# A nanobody against a Roadblock/LAMTOR2 domain

The starting design was a nanobody modeled against a Roadblock/LAMTOR2 domain-containing protein from a Thermoplasmatota archaeon. Every structure here was computed rather than measured, so each effect on binding should be read as a prediction.

Target sequence: MEAIALTSKNGVPIASYMEREEENESFSTLSATIFGASEVIFSGFEKKNPNLVMGDSDDTVLLIRELGTNAVLSMLGDAEHKEELIDKIDEMVSEIDILQKASEIKEVLKK

Starting nanobody: QVQLQESGGGLVQPGGSLRLSCAASGTNVRYSFLGWYRQAPGKERELVASIISNGTTNYAESVEGRFTISRDNVKNTLYLQMNSLKPEDTAMYYCRDFIFMSWGQGTQVTVSS

Here is the predicted structure of the unmutated complex.
């Protein structure tokens, strides 16, 4: 796994993990922007909000998952492990969503 | 993997102060979503304070104004400065990473007259 970021939909960086720390701000911001653009597309066709946006290349997969109504979780990793990464991001979103429902981190994610 | 190790707990009189430390490895505290929890005997763990990547902090109502969460990006360490301690603050204190759901082992704080 090459990168993970949790970012508010308003562009507030919450957390990130990556070896290339110089890419931190751009990965977080662009991931939130990509997800926001997908929301506009789905809304324009009067569809439910997207849950997952995926970029898939020969060697790399980008996964961007909605977390609650106010944040996205993004992950960049090896395409060889795509199915495992999809399962992992779903698990992480589920666990963080439980904490949000318990109001432990609700105010952080509202921003 | 993220590893967290708390220290700095101890016995202190009411009104006293302590600073807890959480040394982190496998993560950079500058970019992490981290927090302090506490658990008194017979009670559930409760969130005390949290900090996100941009430095924004959040506190439980019971400790606001008395406790300060902070980090040292050079030492890769999270802190909890606890002032004006009360017997009700007696608990095991834990450091947590909210992305990987990692916990430290805990450090005991005892506030007694």
């Amino acid at each position: 796994m090459e990168a993970i970021a949790l970012t508010s939909k308003n562009g507030v960086p919450i957390a990130s993990y990556m070896e290339r720390e110089e890419e931190n701000e751009s990965f977080s911001t662009l991931s939130a922007t990509i997800f926001g653009a997908s929301e506009v597309i789905f809304s324009g066709f009067e569809k439910k909000n997207p849950n997952l946006v995926m970029g898939d290349s020969d060697d790399t997969v980008l996964l961007i998952r909605e977390l609650g109504t106010n944040a996205v979780l993004s992950m960049l990793g090896d395409a060889e492990h795509k199915e495992e990464l999809i399962d992992k991001i779903d698990e992480m979103v589920s666990e963080i969503d439980i904490l949000q429902k318990a109001s432990e981190i609700k105010e952080v994610l509202k921003k | 993997q993220v590893q967290l190790q708390e220290s700095g707990g101890g016995l202190v009189q009411p009104g006293g102060s302590l600073r807890l430390s959480c040394a982190a490895s496998g993560t950079n505290v500058r970019y992490s979503f981290l927090g302090w929890y506490r658990q008194a005997p017979g009670k559930e763990r409760e969130l005390v304070a949290s900090i996100i990547s941009n430095g924004t902090t959040n506190y439980a109502e019971s400790v606001e104004g008395r406790f300060t969460i902070s980090r040292d990006n050079v030492k890769n360490t999270l802190y909890l400065q606890m002032n004006s301690l009360k017997p009700e603050d007696t608990a095991m204190y834990y450091c947590r990473d909210f992305i990987f759901m990692s916990w430290g082992q805990g450090t005991q704080v005892t506030v007694s007259s």

Residues are numbered sequentially along each chain, without an antibody numbering scheme.

The nanobody's Y31 (CDR1) and S53 (CDR2) made backbone hydrogen bonds with S16 and I14 of a target strand. Its F33 lay between that strand and the target's helical residues I105 and V108. CDR3 covered a largely hydrophobic surface including target I4, L6, Y17 and L99, while framework residues Y37 and L47 met target E104.

## The hydrophobic surface and the strand beside it

The first design changed F to M at position 33 and F to S at position 100. F33 had touched target I14, I105 and V108, and F100 had touched I4 and Y17. Predicted binding was reduced. The nanobody shifted: M33 moved to target I96 and L99, S100 found no lasting contact, and Y37 lost target E104. Removing both rings probably loosened the hydrophobic fit.

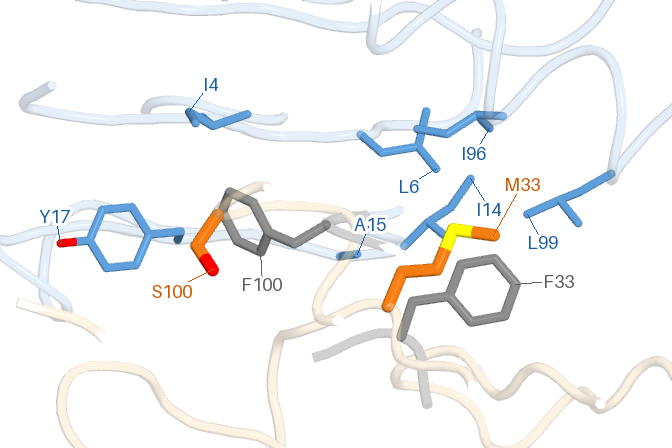
F to M at position 33 and F to S at position 100 near target I14, Y17 and L99, with old side chains gray, new ones orange and target residues blue. The close-ups each come from a single predicted structure, whose polar contacts are dashed; some don't hold up in repeat predictions, and the text doesn't count them.

Next came N to T at position 28, S to H at position 53 and N to G at position 58. N28 had hydrogen-bonded to target E21, S53 lay against P13 and I14, and N58 grazed E107 and V108. This design came out behind the start in the prediction. H53 kept the serine's contacts, but T28 and G58 held nothing steadily, so the missing bond to E21 may have contributed.

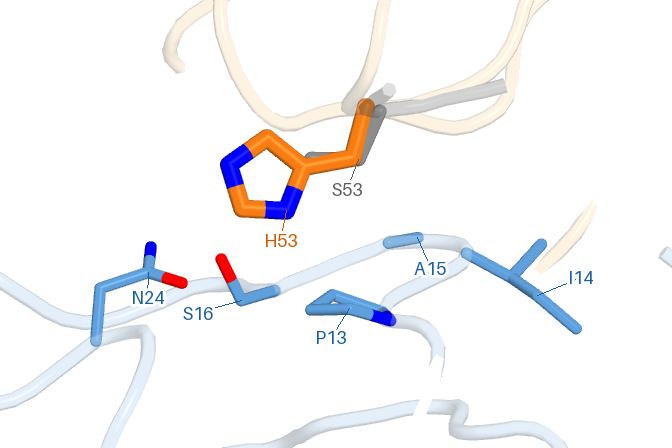
S to H at position 53, beside target P13 and I14.

Another design combined Y to N at position 31, S to T at position 53 and F to W at position 100. Y31 had rested against target E21 and N24, S53 against P13 and I14, and F100 against I4 and Y17. Predicted affinity was lower. Yet the backbone bonds survived, N31 hydrogen-bonded to E21 and N24, and W100 also reached target M1. The contacts offered no clear explanation, though small polar groups may replace a broad ring poorly.

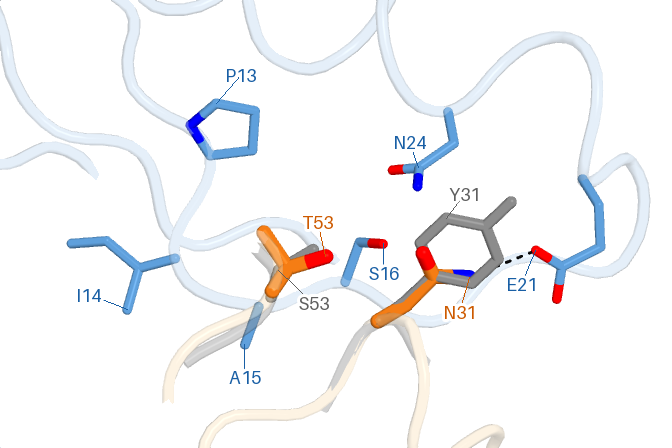
Y to N at position 31 and S to T at position 53, along target P13 to S16 and near E21 and N24.

N to R at position 28 was then paired with F to L at position 33, altering the partner of target E21 and the ring against I14, I105 and V108. The pair was predicted to be strongly deleterious. No reliable binding arrangement emerged, so there were no new contacts to interpret.

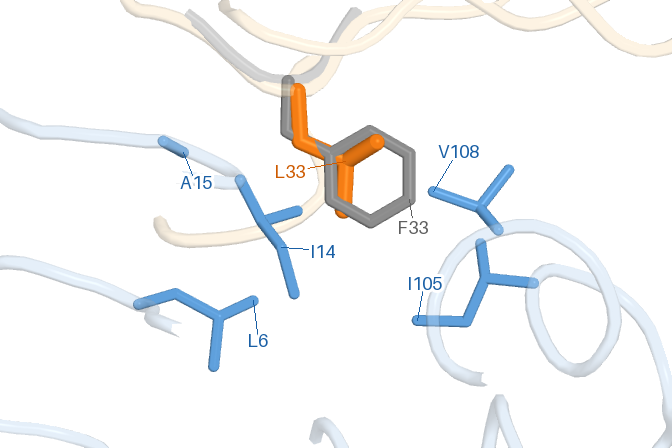
F to L at position 33, near target I14, I105 and V108.

The following design made S to P at position 32 and S to I at position 50. S32 had only brushed target I14 and A15, and S50 only V108. Predicted binding was greatly reduced, and the nanobody could not be placed with confidence. Proline might have distorted the backbone between Y31 and F33, or isoleucine might have crowded the interface.

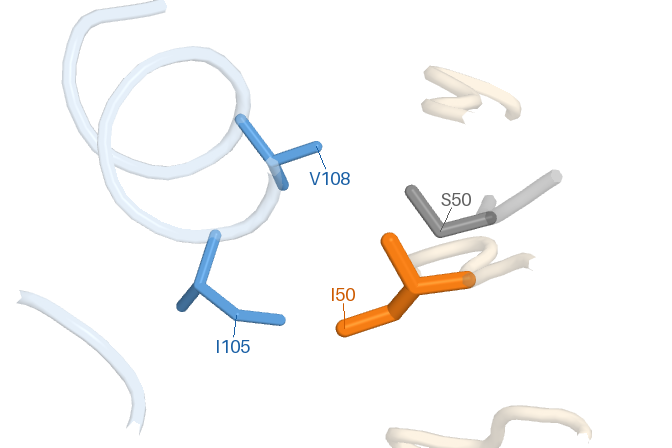
S to I at position 50, near target I105 and V108.

## CDR1 and the surface around target E21

T to I at position 27, N to K at position 28 and T to S at position 56 came together. T27 had skimmed target Y17, N28 bonded to E21, and T56 had no steady partner. Predicted affinity was higher, making this the best design so far, and all three edits were kept. K28 formed a salt bridge with E21 and S56 reached target K111, while I27 still only skimmed Y17 and the nanobody's I52 lost V108. Pairing a positive charge with the glutamate plausibly helped, although no edit was tested alone.

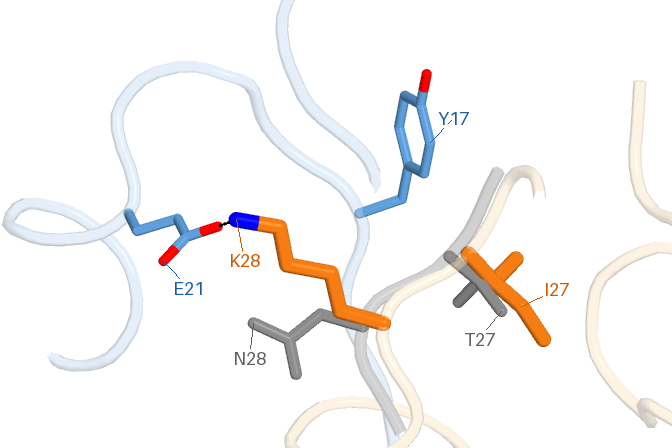
N to K at position 28 and T to I at position 27, with target Y17 and E21.

On that background came Y to N at position 31 and F to Y at position 98. Y31 had lain against target E21 and N24, and F98 against L99 and I105. The edits were expected to reduce affinity. N31 bonded to S16 and E21 but lost N24, and Y98 lost I105. Both positions seemed to cover less of the target, and the added hydroxyl may have suited its nonpolar surroundings poorly.

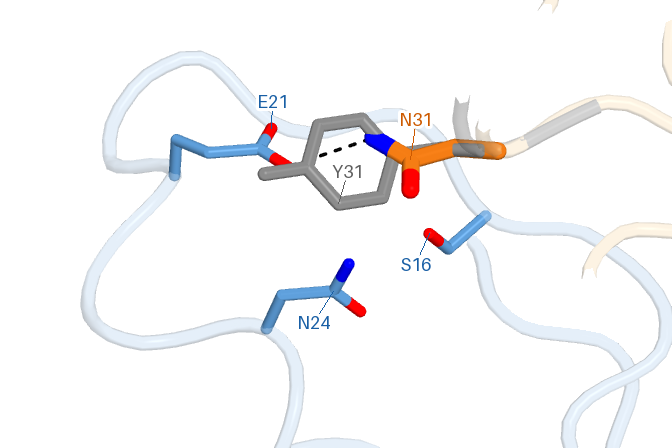
Y to N at position 31, with target S16, E21 and N24.

Y to L at position 31 was tried with F to V at position 100, replacing the rings that met target E21 and N24, and I4 and Y17, respectively. This fell far behind the best design so far in the prediction. L31 lost N24, V100 lost I4, and the nanobody's M101 left target L99. A new salt bridge from its R30 to E21 apparently could not offset the thinner packing.

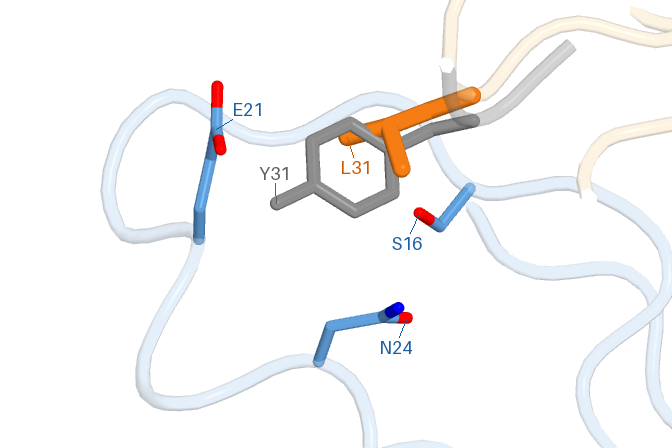
Y to L at position 31, with target S16, E21 and N24.

The next design joined Y to N at position 31 with F to I at position 33, removing the rings against target E21 and N24 and against I14, I105 and V108. Predicted affinity was much lower, with no dependable model of the complex. Earlier designs with N31 had still docked, which cast suspicion on I33 or the combination.

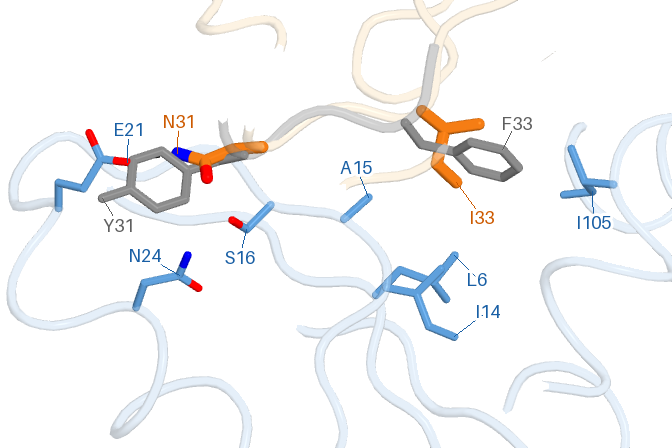
F to I at position 33 and Y to N at position 31, near target I14, E21, N24 and I105.

Then came I to N at position 27, which had grazed target Y17, and K to R at position 28, which had paired with E21. These edits were expected to reduce affinity sharply. The nanobody shifted, N27 settled against Y17, and R28 only brushed that ring and no longer bridged to E21. Y31 also left E21, and F33 lost target I14 and V108. Keeping a positive charge was apparently not enough to preserve the fit.

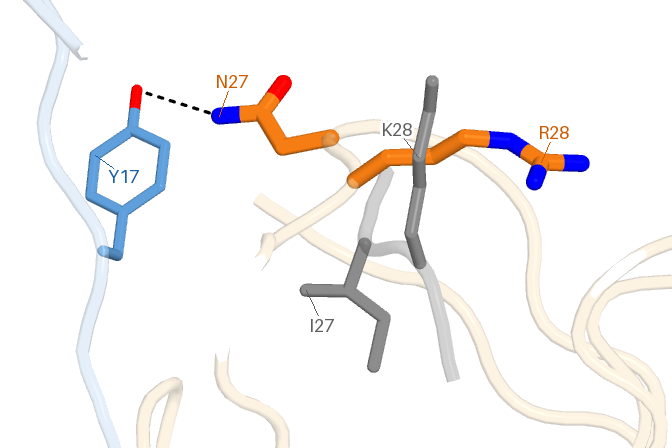
I to N at position 27 and K to R at position 28 near target Y17, with the old binder laid onto the new pose.

## CDR2, CDR3 and the strand from target I14 to Y17

N to A at position 54 accompanied I to V at position 99. N54 had made only glancing contact with target V12 and P13, whereas I99 lay against L6 and A15. Predicted binding was improved, and both edits were carried into a new best design so far. A54 nestled against P13 and made a backbone hydrogen bond with it, while V99 now met target Y17. The smaller side chains may have let the loops sit closer.

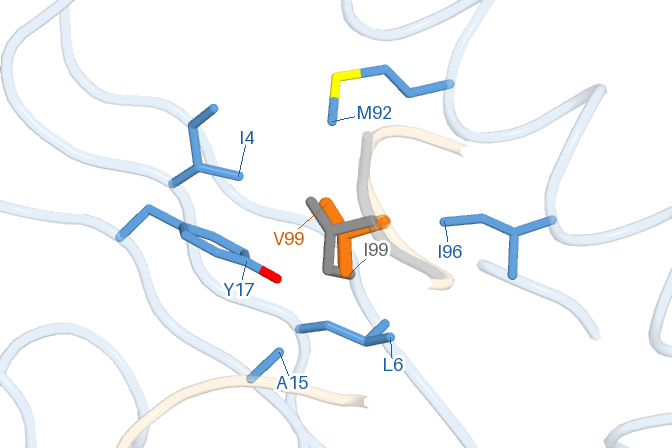
I to V at position 99, with target L6, A15 and Y17.

The following design made I to T at position 27, F to Y at position 33 and V to F at position 99. By now I27 and V99 both rested against target Y17, and F33 touched L6 as well as I14, I105 and V108. The set was predicted to be highly deleterious, and its placement was uncertain. A hydroxyl among nonpolar residues or extra bulk at position 99 could have been responsible.

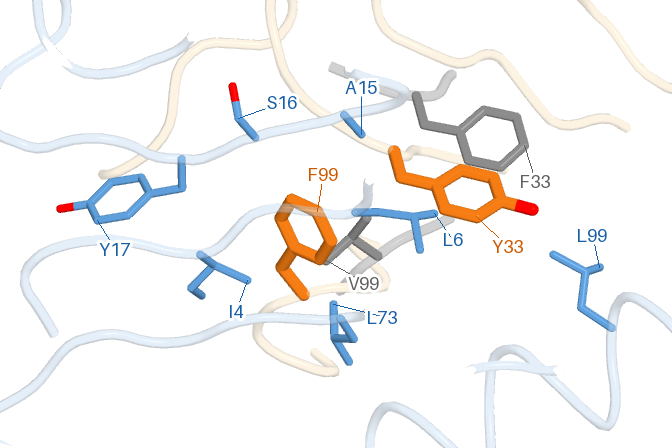
V to F at position 99 and F to Y at position 33, near target L6, Y17 and L99.

F to Y was then made at positions 33, 98 and 100 together. F33 had contacted target L6, I14, I105 and V108; F98, L99 and I105; and F100, I4, Y17 and M92. Predicted affinity was far lower, and no trustworthy complex formed. Burying hydroxyls without hydrogen-bond partners is costly, which may explain the result.

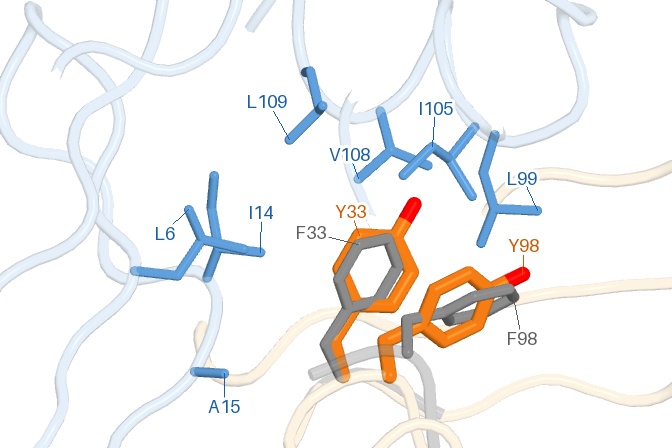
F to Y at positions 33 and 98 near target I14, L99 and I105, with the variant laid onto the earlier design's pose.

Another design brought F to I at position 33, A to L at position 54 and M to W at position 101. F33 had sat in its hydrophobic patch, A54 against target P13, and M101 against E95, I96 and L99. It came out far behind in the prediction, without a credible docked structure. All three replacements were hydrophobic, so shape was a likelier problem than polarity.

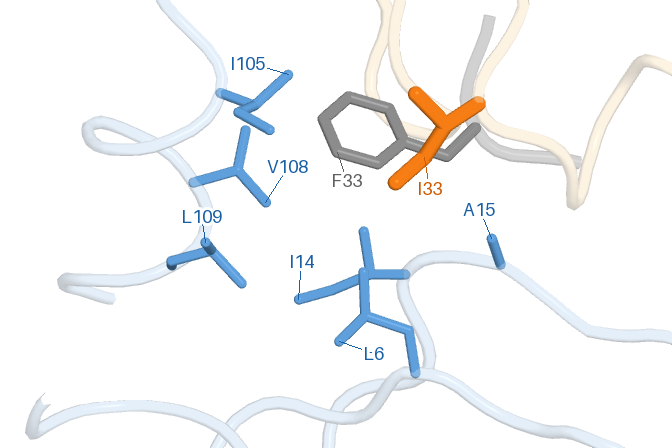
F to I at position 33, near target L6, I14, I105 and V108.

S to A at position 32 was combined with F to L at position 100. S32 had lightly touched target I14, A15 and Y17, and F100 had covered I4, Y17 and M92. The pair was expected to enhance affinity and was kept as the best design so far. A32, L100 and the nanobody's D97 all lay against Y17, the F33 backbone hydrogen-bonded to it, and I52 regained target V108. Although L100 gave up I4 and M92, a snugger fit around Y17 probably compensated.

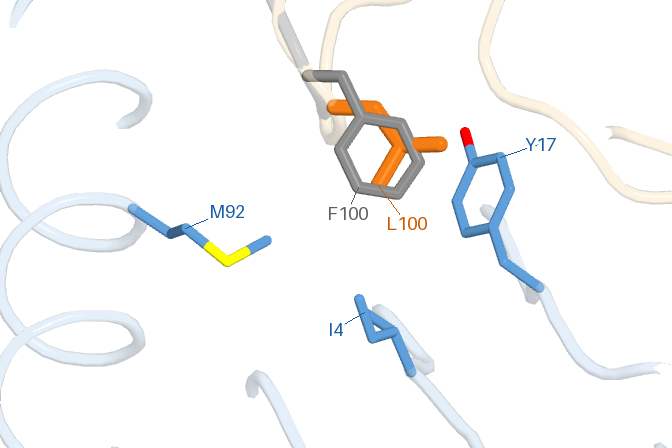
F to L at position 100, with target I4, Y17 and M92.

F to K at position 33 came with S to Q at position 53. F33 had touched target I14, Y17, I105 and V108, and S53 had met P13 and I14. Predicted binding was severely reduced, and the model settled on no reliable arrangement. A charged lysine was probably ill suited to the nonpolar patch, though Q53 may also have contributed.

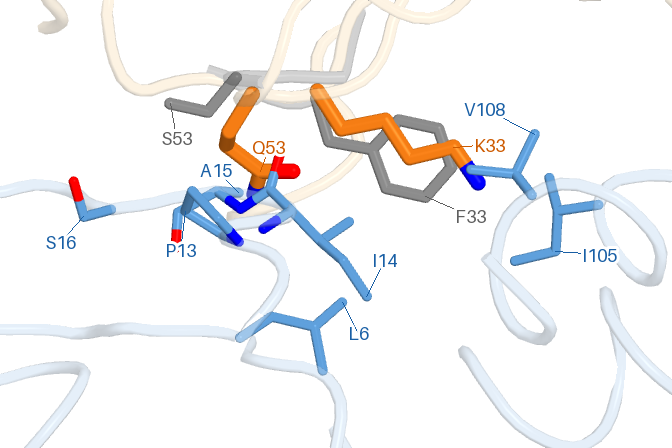
F to K at position 33 and S to Q at position 53 near target P13, I14 and I105, with the variant laid onto the earlier design's pose.

## The interface as a whole

The best design overall carried I27, K28, A32, A54, S56, V99 and L100. Its predicted affinity was much higher than the start's, and its interface was modeled with confidence.

Final nanobody: QVQLQESGGGLVQPGGSLRLSCAASGIKVRYAFLGWYRQAPGKERELVASIISAGSTNYAESVEGRFTISRDNVKNTLYLQMNSLKPEDTAMYYCRDFVLMSWGQGTQVTVSS

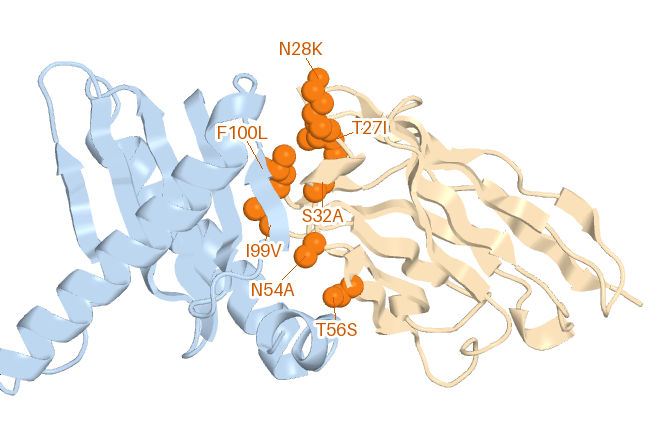
The whole final complex, with the target pale blue, the binder pale orange and side chains that differ from the start as orange spheres.

The predictions favor a binder that hydrogen-bonds through its backbone to target P13, I14 and S16, using positions 54, 53 and 31. They favor phenylalanine at position 33 against target I14, I105 and V108, and tyrosine at position 31 against E21 and N24. Every design replacing either fell behind, though always alongside other edits.

Around target Y17, the preferred side chains are small or medium and aliphatic (I27, A32, V99 and L100), with D97 supplying a hydrogen bond. Lysine at position 28 suits target E21, and alanine at position 54 suits P13. Binder F98 against target I105, M101 against E95, and Y37 and L47 against E104 complete the interface.

The predictions argue against polar or charged groups on the hydrophobic surface, arginine at position 28, proline at position 32 and added bulk at positions 50, 54 and 99 to 101. Because these edits came in combinations, each warning remains an inference.